# Refining a minibinder against an archaeal cobalamin adenosyltransferase-like domain

The starting design is a 64-residue helical minibinder that rests mainly on its third and fourth helices. Its target is an archaeal protein with a cobalamin adenosyltransferase-like domain.

Target: MVQKLYTKNGDNGTTLLLGGPIAKDSRLVHTIGCVDAFIASLDMCRLHLNSIDARKLERVQDTLIKLTVFLTLREDNDIVTKKDIGSLEKEIDILEKHIPAKFVRFNTPTSCHLNEARVRCRELERFLVKYVEKGIISKEVFAYVNRLSDWLFCQAFRFNT

Starting design: ESEMARLFRSFIPFVEDPEVREEARRLLEEGDFKKLLKVFAENASRRASLQLTINVAIILEKEQ

The two are predicted to dock like this:
């Protein structure tokens, strides 16, 4: 009698998480993965920020969680308000006056992390385009994410000193 | 017990507030998974909420 002491490889971990390789590659799963990466990059930013600025990022992260739940359940519960977008636009308007027309290189830990968060935000925006085109998310939600990437660029510049 | 119910049951320990955890158990027994996901989003860590949400999304796409 011969007993195998090893388990099959390649498909272990196909529990509840892996409904199959195709399910993991869906646009919804990839979009939530982008949000996960973006939230993680914002965590790193918060470690380098004072409590006031860190709290602004916490509110962004909370909004992103609401977005993932909405994309999954398709129940609209006011993910983003006009006040949220307006707050980003006001800060962008103030900060952009100080940004030079030339290429900016980021060279502090804080500015580099904020610029990485900006990159993650732009990747999320790319995945959301299809959802806007299909009318699944509002133009307001998309505008918020678009403004957020500009806002993160301004923040990266602000802390590049 | 359904795949969805097993998933939510495995995530209940990530809700720290005991009163919310009991609410989550009641919702699980009622099979109200939409309300349950919202409870987790508001009452569990962001990491736990994202892991749960990804798995819910996977299950829902299999059922379409």
């Amino acid at each position: 009698m011969v007993q195998k002491l090893y388990t099959k490889n390649g498909d272990n971990g196909t529990t509840l998480l892996l409904g199959g390789p195709i399910a993991k590659d869906s646009r919804l799963v990839h979009t939530i993965g982008c949000v996960d990466a973006f939230i993680a990059s914002l965590d790193m930013c918060r470690l380098h920020l004072n409590s006031i600025d860190a709290r602004k990022l916490e509110r962004v992260q909370d909004t992103l969680i609401k977005l993932t739940v909405f994309l999954t359940l398709r129940e609209d519960n006011d993910i983003v308000t006009k006040k949220d977008i307006g707050s980003l636009e006001k800060e962008i308007d103030i900060l952009e006056k100080h940004i030079p027309a030339k290429f900016v290189r980021f060279n502090t830990p804080t500015s580099c992390h904020l610029n990485e968060a900006r990159v993650r935000c732009r990747e999320l925006e790319r995945f959301l385009v299809k959802y806007v085109e299909k009318g699944i998310i509002s133009k307001e939600v998309f505008a918020y994410v678009n403004r957020l990437s500009d806002w993160l660029f301004c923040q990266a510049f602000r802390f590049n000193t | 017990e359904s795949e969805m119910a097993r998933l939510f049951r495995s995530f209940i320990p990530f809700v720290e507030d005991p009163e919310v955890r009991e609410e989550a158990r009641r919702l699980l027994e009622e099979g109200d998974f939409k309300k349950l996901l919202k409870v987790f989003a508001e009452n569990a860590s962001r990491r736990a909420s994202l892991q749960l949400t990804i798995n819910v999304a996977i299950i829902l796409e299999k059922e379409q």

The binder's fourth helix lies across target residues including Leu28, Ile32 and Ile65, while its third meets target Val69, Leu73 and Glu75. All structures and binding outcomes here are computed, not measured. Each variant mutates the working design, the best binder so far, and is compared with it.

## Leucine 7 to phenylalanine, serine 49 to alanine

Binder Leu7 rests on target Leu16, and Ser49 grazes target Ile65. Is this pair deleterious to binding?

Yes, it is predicted to be severely so. The binder shifts, Phe7 finds no steady partner, and Asn55 loses its hydrogen bond to the backbone of target Leu17. Ala49 still grazes the same residue, so the bulky ring is the likelier cause.

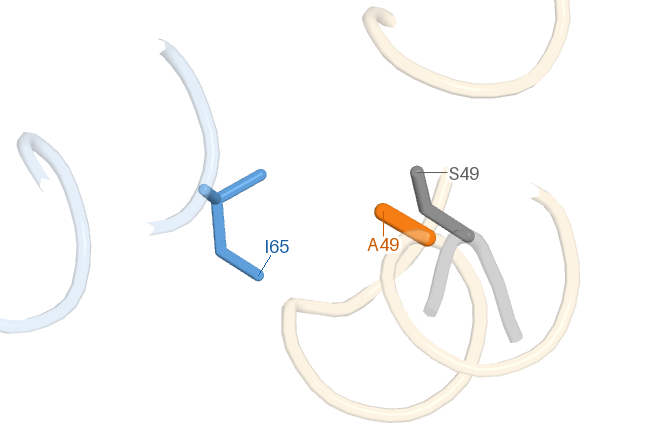
Serine 49 to alanine near target Ile65, with the old side chain gray, the new one orange and target residues blue. The close-ups each come from a single predicted structure, whose polar contacts are dashed; only those that persist from model to model count as bonds in the text.

## Alanine 57 to tyrosine, glutamate 61 to glutamine

Binder Ala57 touches target Leu28, and Glu61 hydrogen-bonds to target Ser26. What do these mutations do to binding?

They greatly weaken predicted binding. Tyr57 reaches target Leu28 and Val29, but Gln61 loses the hydrogen bond and the binder moves. The ring may be too large, and a neutral amide may accept the bond less well.

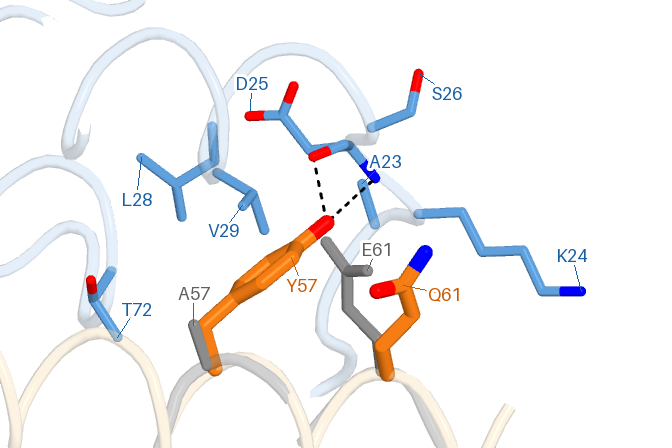
Alanine 57 to tyrosine and glutamate 61 to glutamine near target Ser26, Leu28 and Val29.

## Glutamate 3 to leucine, leucine 37 to glutamine, arginine 46 to histidine

Binder Glu3 skims target Leu16, and Leu37 covers target Val69 and Leu73. Binder Arg46 forms a salt bridge with target Asp62, despite lying near the target's own Arg46. Is this trio a help, a hindrance or neither?

A large hindrance, by prediction. Gln37 and His46 hydrogen-bond to target Thr72 and Asp62 respectively, but the binder shifts and the salt bridges from positions 38 and 46 disappear. The new bonds probably cannot repay those losses.

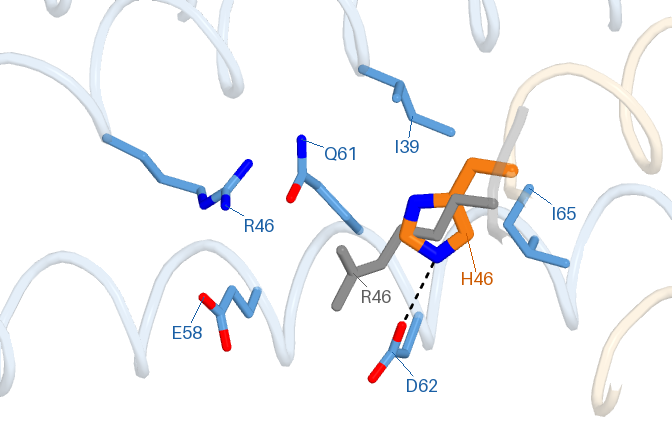
Arginine 46 to histidine near target Arg46, Asp62 and Ile65.

## Serine 49 to threonine, isoleucine 58 to leucine, glutamate 63 to glutamine

Binder Ser49 grazes target Ile65, Ile58 contacts target Ala23 and Val29, and Glu63 has no steady partner. How does this variant compare with the working design?

Its predicted affinity falls short. Thr49 sits more fully against target Ile65, but Leu58 only brushes target Val29 and the binder moves. Isoleucine's branching may fit this spot better.

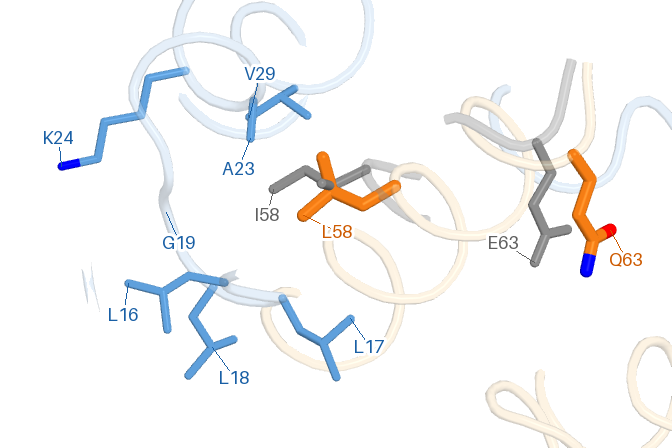
Isoleucine 58 to leucine and glutamate 63 to glutamine, with target Ala23 and Val29.

## Leucine 37 to lysine, glutamate 61 to proline

Binder Leu37 covers target Val69 and Leu73, while Glu61 bonds to target Ser26. Is this variant a stronger binder or a weaker one?

A far weaker one in the model, with no reliable placement on the target. Lysine brings charge to a greasy patch and proline disrupts helices, so either could be responsible.

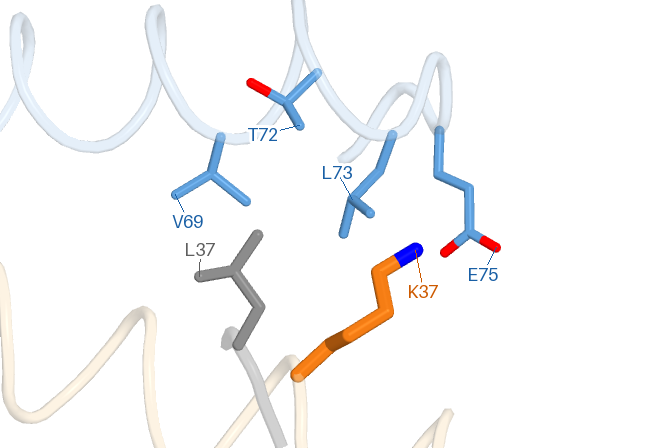
Leucine 37 to lysine, overlaid on the earlier pose near target Val69 and Leu73.

## Alanine 57 to methionine, glutamate 61 to lysine, lysine 62 to valine

Binder Ala57 and Glu61 meet target Leu28 and Ser26, while Lys62 has no lasting contact. Do these mutations harm binding?

Yes, predicted binding drops sharply, and the binder's position becomes uncertain. Crowding at 57 and the loss of a hydrogen-bond acceptor at 61 are plausible causes.

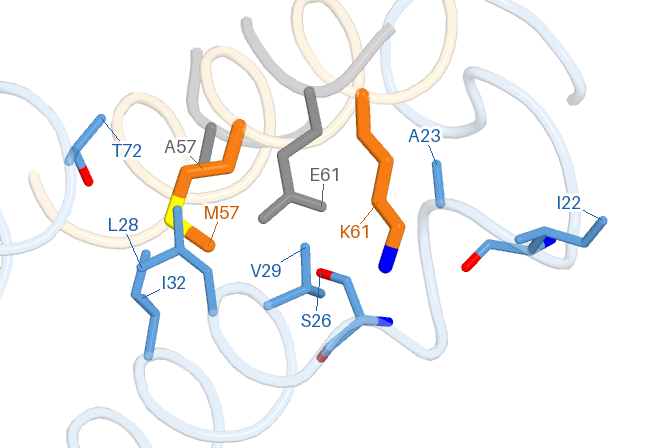
Alanine 57 to methionine and glutamate 61 to lysine, overlaid on the earlier pose near target Ser26 and Leu28.

## Phenylalanine 14 to leucine, isoleucine 54 to alanine, lysine 62 to arginine

Binder Ile54 leans on target Ile32, while Phe14 and Lys62 make no steady contact. What happens to binding?

It is predicted to strengthen, and this becomes the working design. Ala54 still touches target Ile32, and Arg62 brushes target Ile22. Less bulk at 54 may let the helix settle, though no mutation is isolated. Binder Asn55 loses its hydrogen bond here too, so that bond appears dispensable.

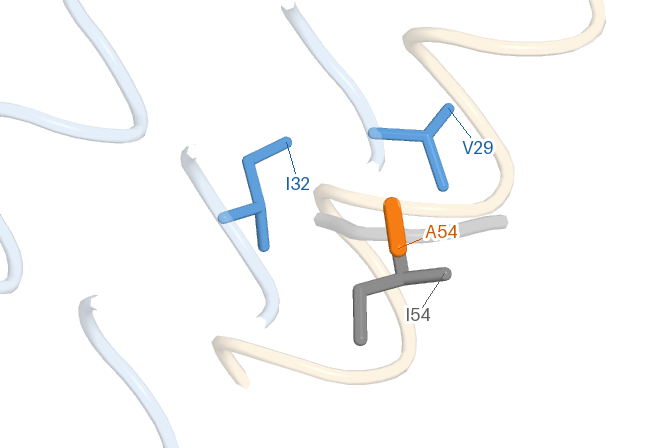
Isoleucine 54 to alanine near target Val29 and Ile32.

## Lysine 34 to alanine, alanine 41 to serine

Binder Lys34 touches target Leu73 and forms a salt bridge with target Glu75. Binder Ala41 skims target Ile65 and Val69. Do these mutations help or hinder?

They hinder predicted binding. Ser41 keeps the same light contacts and Ala34 still touches target Leu73, so the missing salt bridge is the likeliest reason.

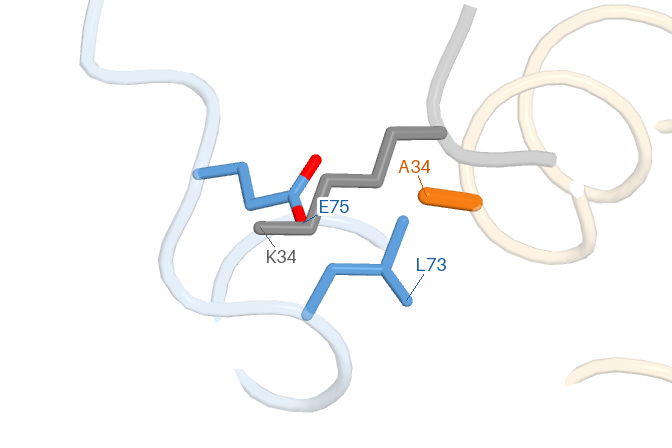
Lysine 34 to alanine near target Leu73 and Glu75.

## Glutamate 3 to valine, isoleucine 58 to tryptophan

In the working design, binder Glu3 touches target Leu18, and Ile58 meets target Ile22 and Val29. How does this variant measure up?

Its computed affinity is lower. Both new side chains touch target Leu16, and Trp58 also reaches target Ala23, but the earlier contacts are gone. Again, the site may favor isoleucine's shape.

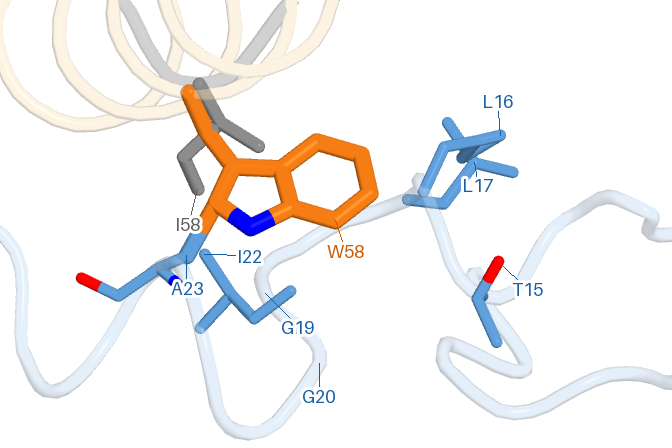
Isoleucine 58 to tryptophan near target Leu16, Ile22 and Ala23.

## Lysine 38 to serine, alanine 57 to phenylalanine

Binder Lys38 lies on target Leu73 and pairs with target Glu75, while Ala57 touches target Leu28. Is the variant stronger or weaker?

Much weaker by prediction, with no dependable bound arrangement. Serine cannot form a salt bridge, and phenylalanine may crowd the site as tyrosine and methionine seemed to.

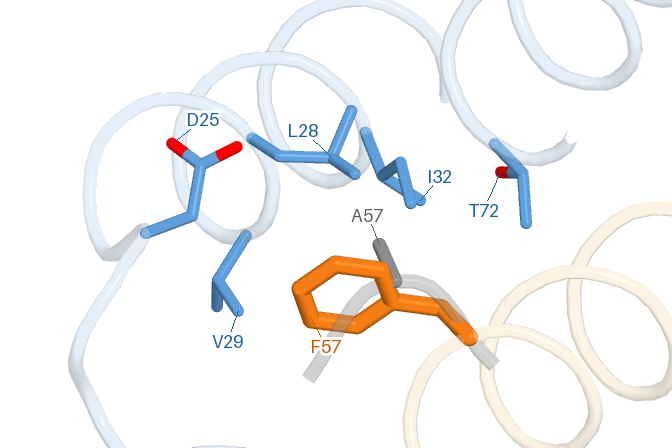
Alanine 57 to phenylalanine near target Leu28, Val29 and Ile32.

## Arginine 47 to glutamine, serine 49 to alanine

Binder Arg47 has no steady partner, and Ser49 now rests on target Ile65. Are these mutations deleterious?

No, they are predicted to be advantageous, and both join the working design. The contacts do not explain why: Gln47 has no steady partner and Ala49 only grazes target Ile65. Alanine may stabilize the helix. Its presence here also points to Phe7 as the first variant's problem.

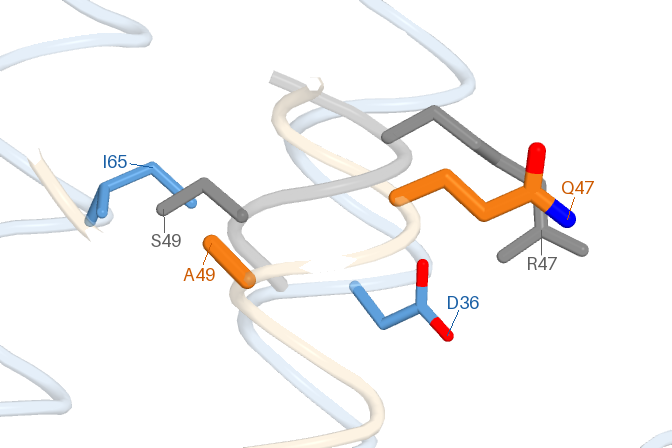
Arginine 47 to glutamine and serine 49 to alanine, with target Asp36 and Ile65.

## Serine 45 to glutamine, glutamate 61 to methionine

Binder Ser45 sits in a loop without steady target contact, and Glu61 bonds to target Ser26. What does this pair do to binding?

It weakens modelled binding. Neither new side chain holds on to the target, which suggests that the lost hydrogen bond matters.

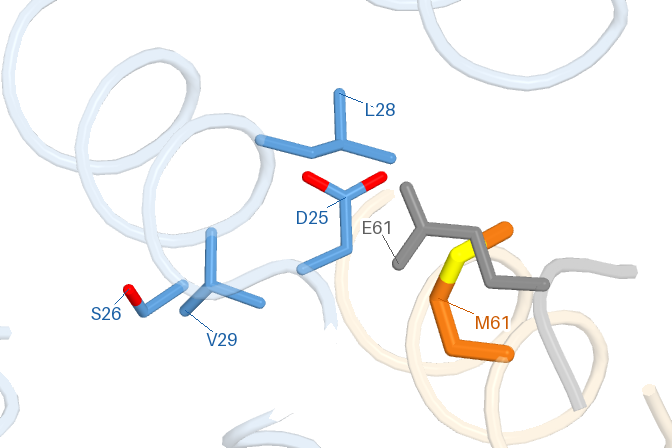
Glutamate 61 to methionine near target Ser26 and Leu28.

## Phenylalanine 11 to isoleucine, leucine 14 to histidine, glutamate 61 to lysine

Of these binder residues, only Glu61 steadily engages the target, at Ser26. Would you call the trio a help or a hindrance?

A major hindrance in the prediction. The binder shifts, with Ile11 meeting target Leu5 and His14 brushing target Val2 and Gln3. Lys61 has no steady partner, and these gains apparently cannot compensate.

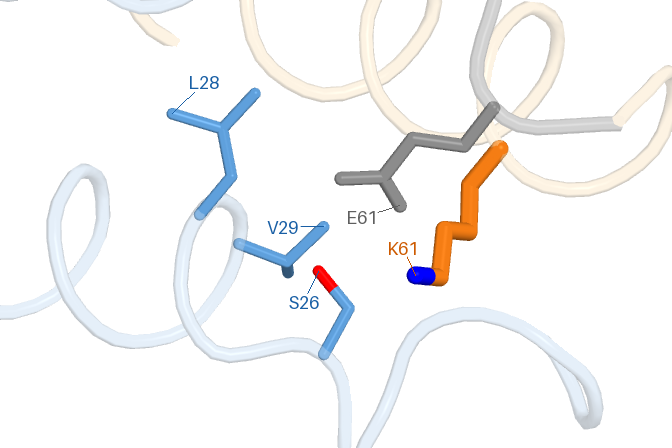
Glutamate 61 to lysine near target Ser26, Leu28 and Val29.

## Leucine 37 to methionine, glutamate 61 to lysine

Binder Leu37 spans target Val69 and Leu73, and Glu61 bonds to target Ser26. How does this variant compare?

It falls far short in predicted affinity. The binder moves, Met37 keeps only target Leu73, and Lys61 lies against target Val29 without the hydrogen bond. Two anchors are probably loosened at once.

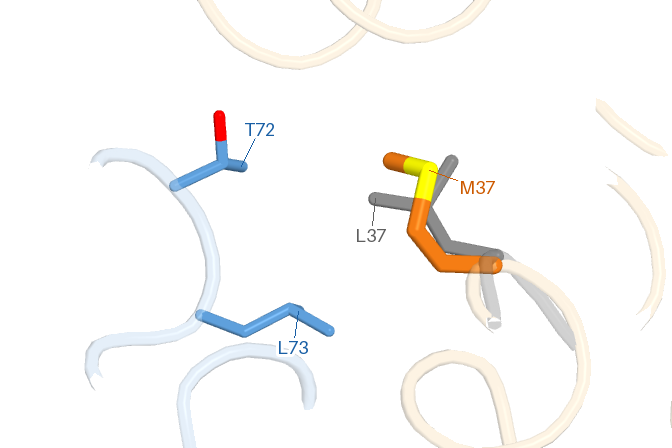
Leucine 37 to methionine near target Thr72 and Leu73.

## Lysine 38 to isoleucine, glutamine 51 to asparagine

Binder Lys38 touches target Leu73 and pairs with target Glu75, while Gln51 skims target Leu17. Does this variant bind more strongly or more weakly?

Far more weakly, the model predicts. Ile38 only brushes target Val69 and Leu73, and Asn51 grazes target Leu5. A branched hydrophobic side chain seems a poor substitute for lysine's reach and charge.

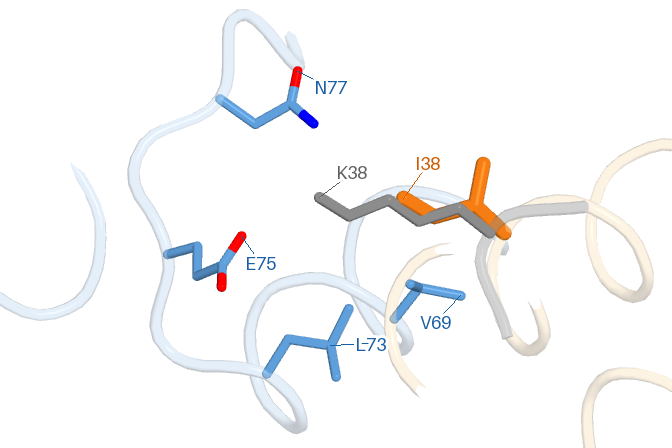
Lysine 38 to isoleucine near target Val69, Leu73 and Glu75.

## Alanine 24 to leucine, glutamate 42 to arginine

Neither binder residue touches the target steadily. Is changing them deleterious?

No, predicted binding improves, and both mutations are kept. Neither new side chain makes steady contact, so direct interactions offer no explanation. Leu24 might firm up the fold, or Arg42 might complement the target's acidic residues from a distance.

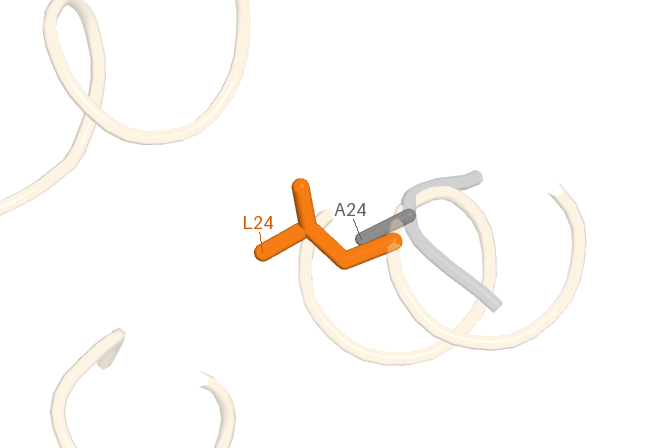
Alanine 24 to leucine, with no target residue close enough to draw.

## What this target wants

That last variant is the best overall, with a confidently modelled interface and far better predicted binding than the start. It carries Leu14, Leu24, Arg42, Gln47, Ala49, Ala54 and Arg62.

Final design: ESEMARLFRSFIPLVEDPEVREELRRLLEEGDFKKLLKVFARNASRQAALQLTANVAIILEREQ

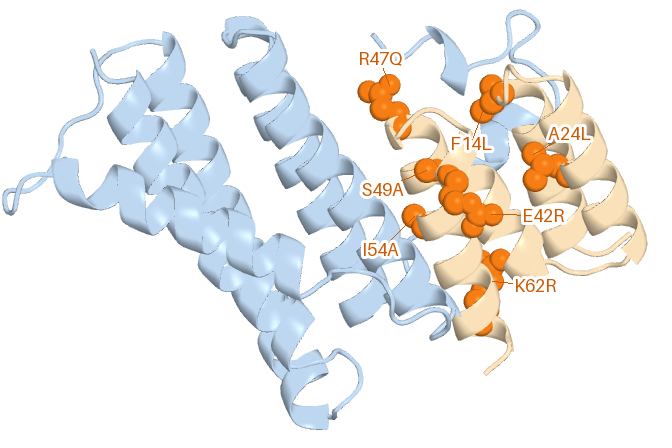
The final complex, with the target pale blue, the binder pale orange and the changed side chains as orange spheres.

The predictions favor a hydrophobic center bordered by polar anchors. On the binder's third helix, Leu37 covers target Val69 and Leu73, while Lys34 and Lys38 supply long, positive side chains for target Glu75, with Lys38 also reaching target Asp76. On the fourth, Arg46 pairs with target Asp62, and Glu61 hydrogen-bonds to target Ser26.

Between those two residues, the models favor small side chains at binder positions 49, 54 and 57, and isoleucine at 58. Binder Leu50, Thr53 and Val56, never mutated, line target Ile65, Thr68 and Thr72.

The predictions argue against bulk at 57, removing the charges at 34, 38, 46 or 61, and replacing Leu37 or Ile58. Because the mutations came in groups, each preference is an inference, best supported where several replacements agree.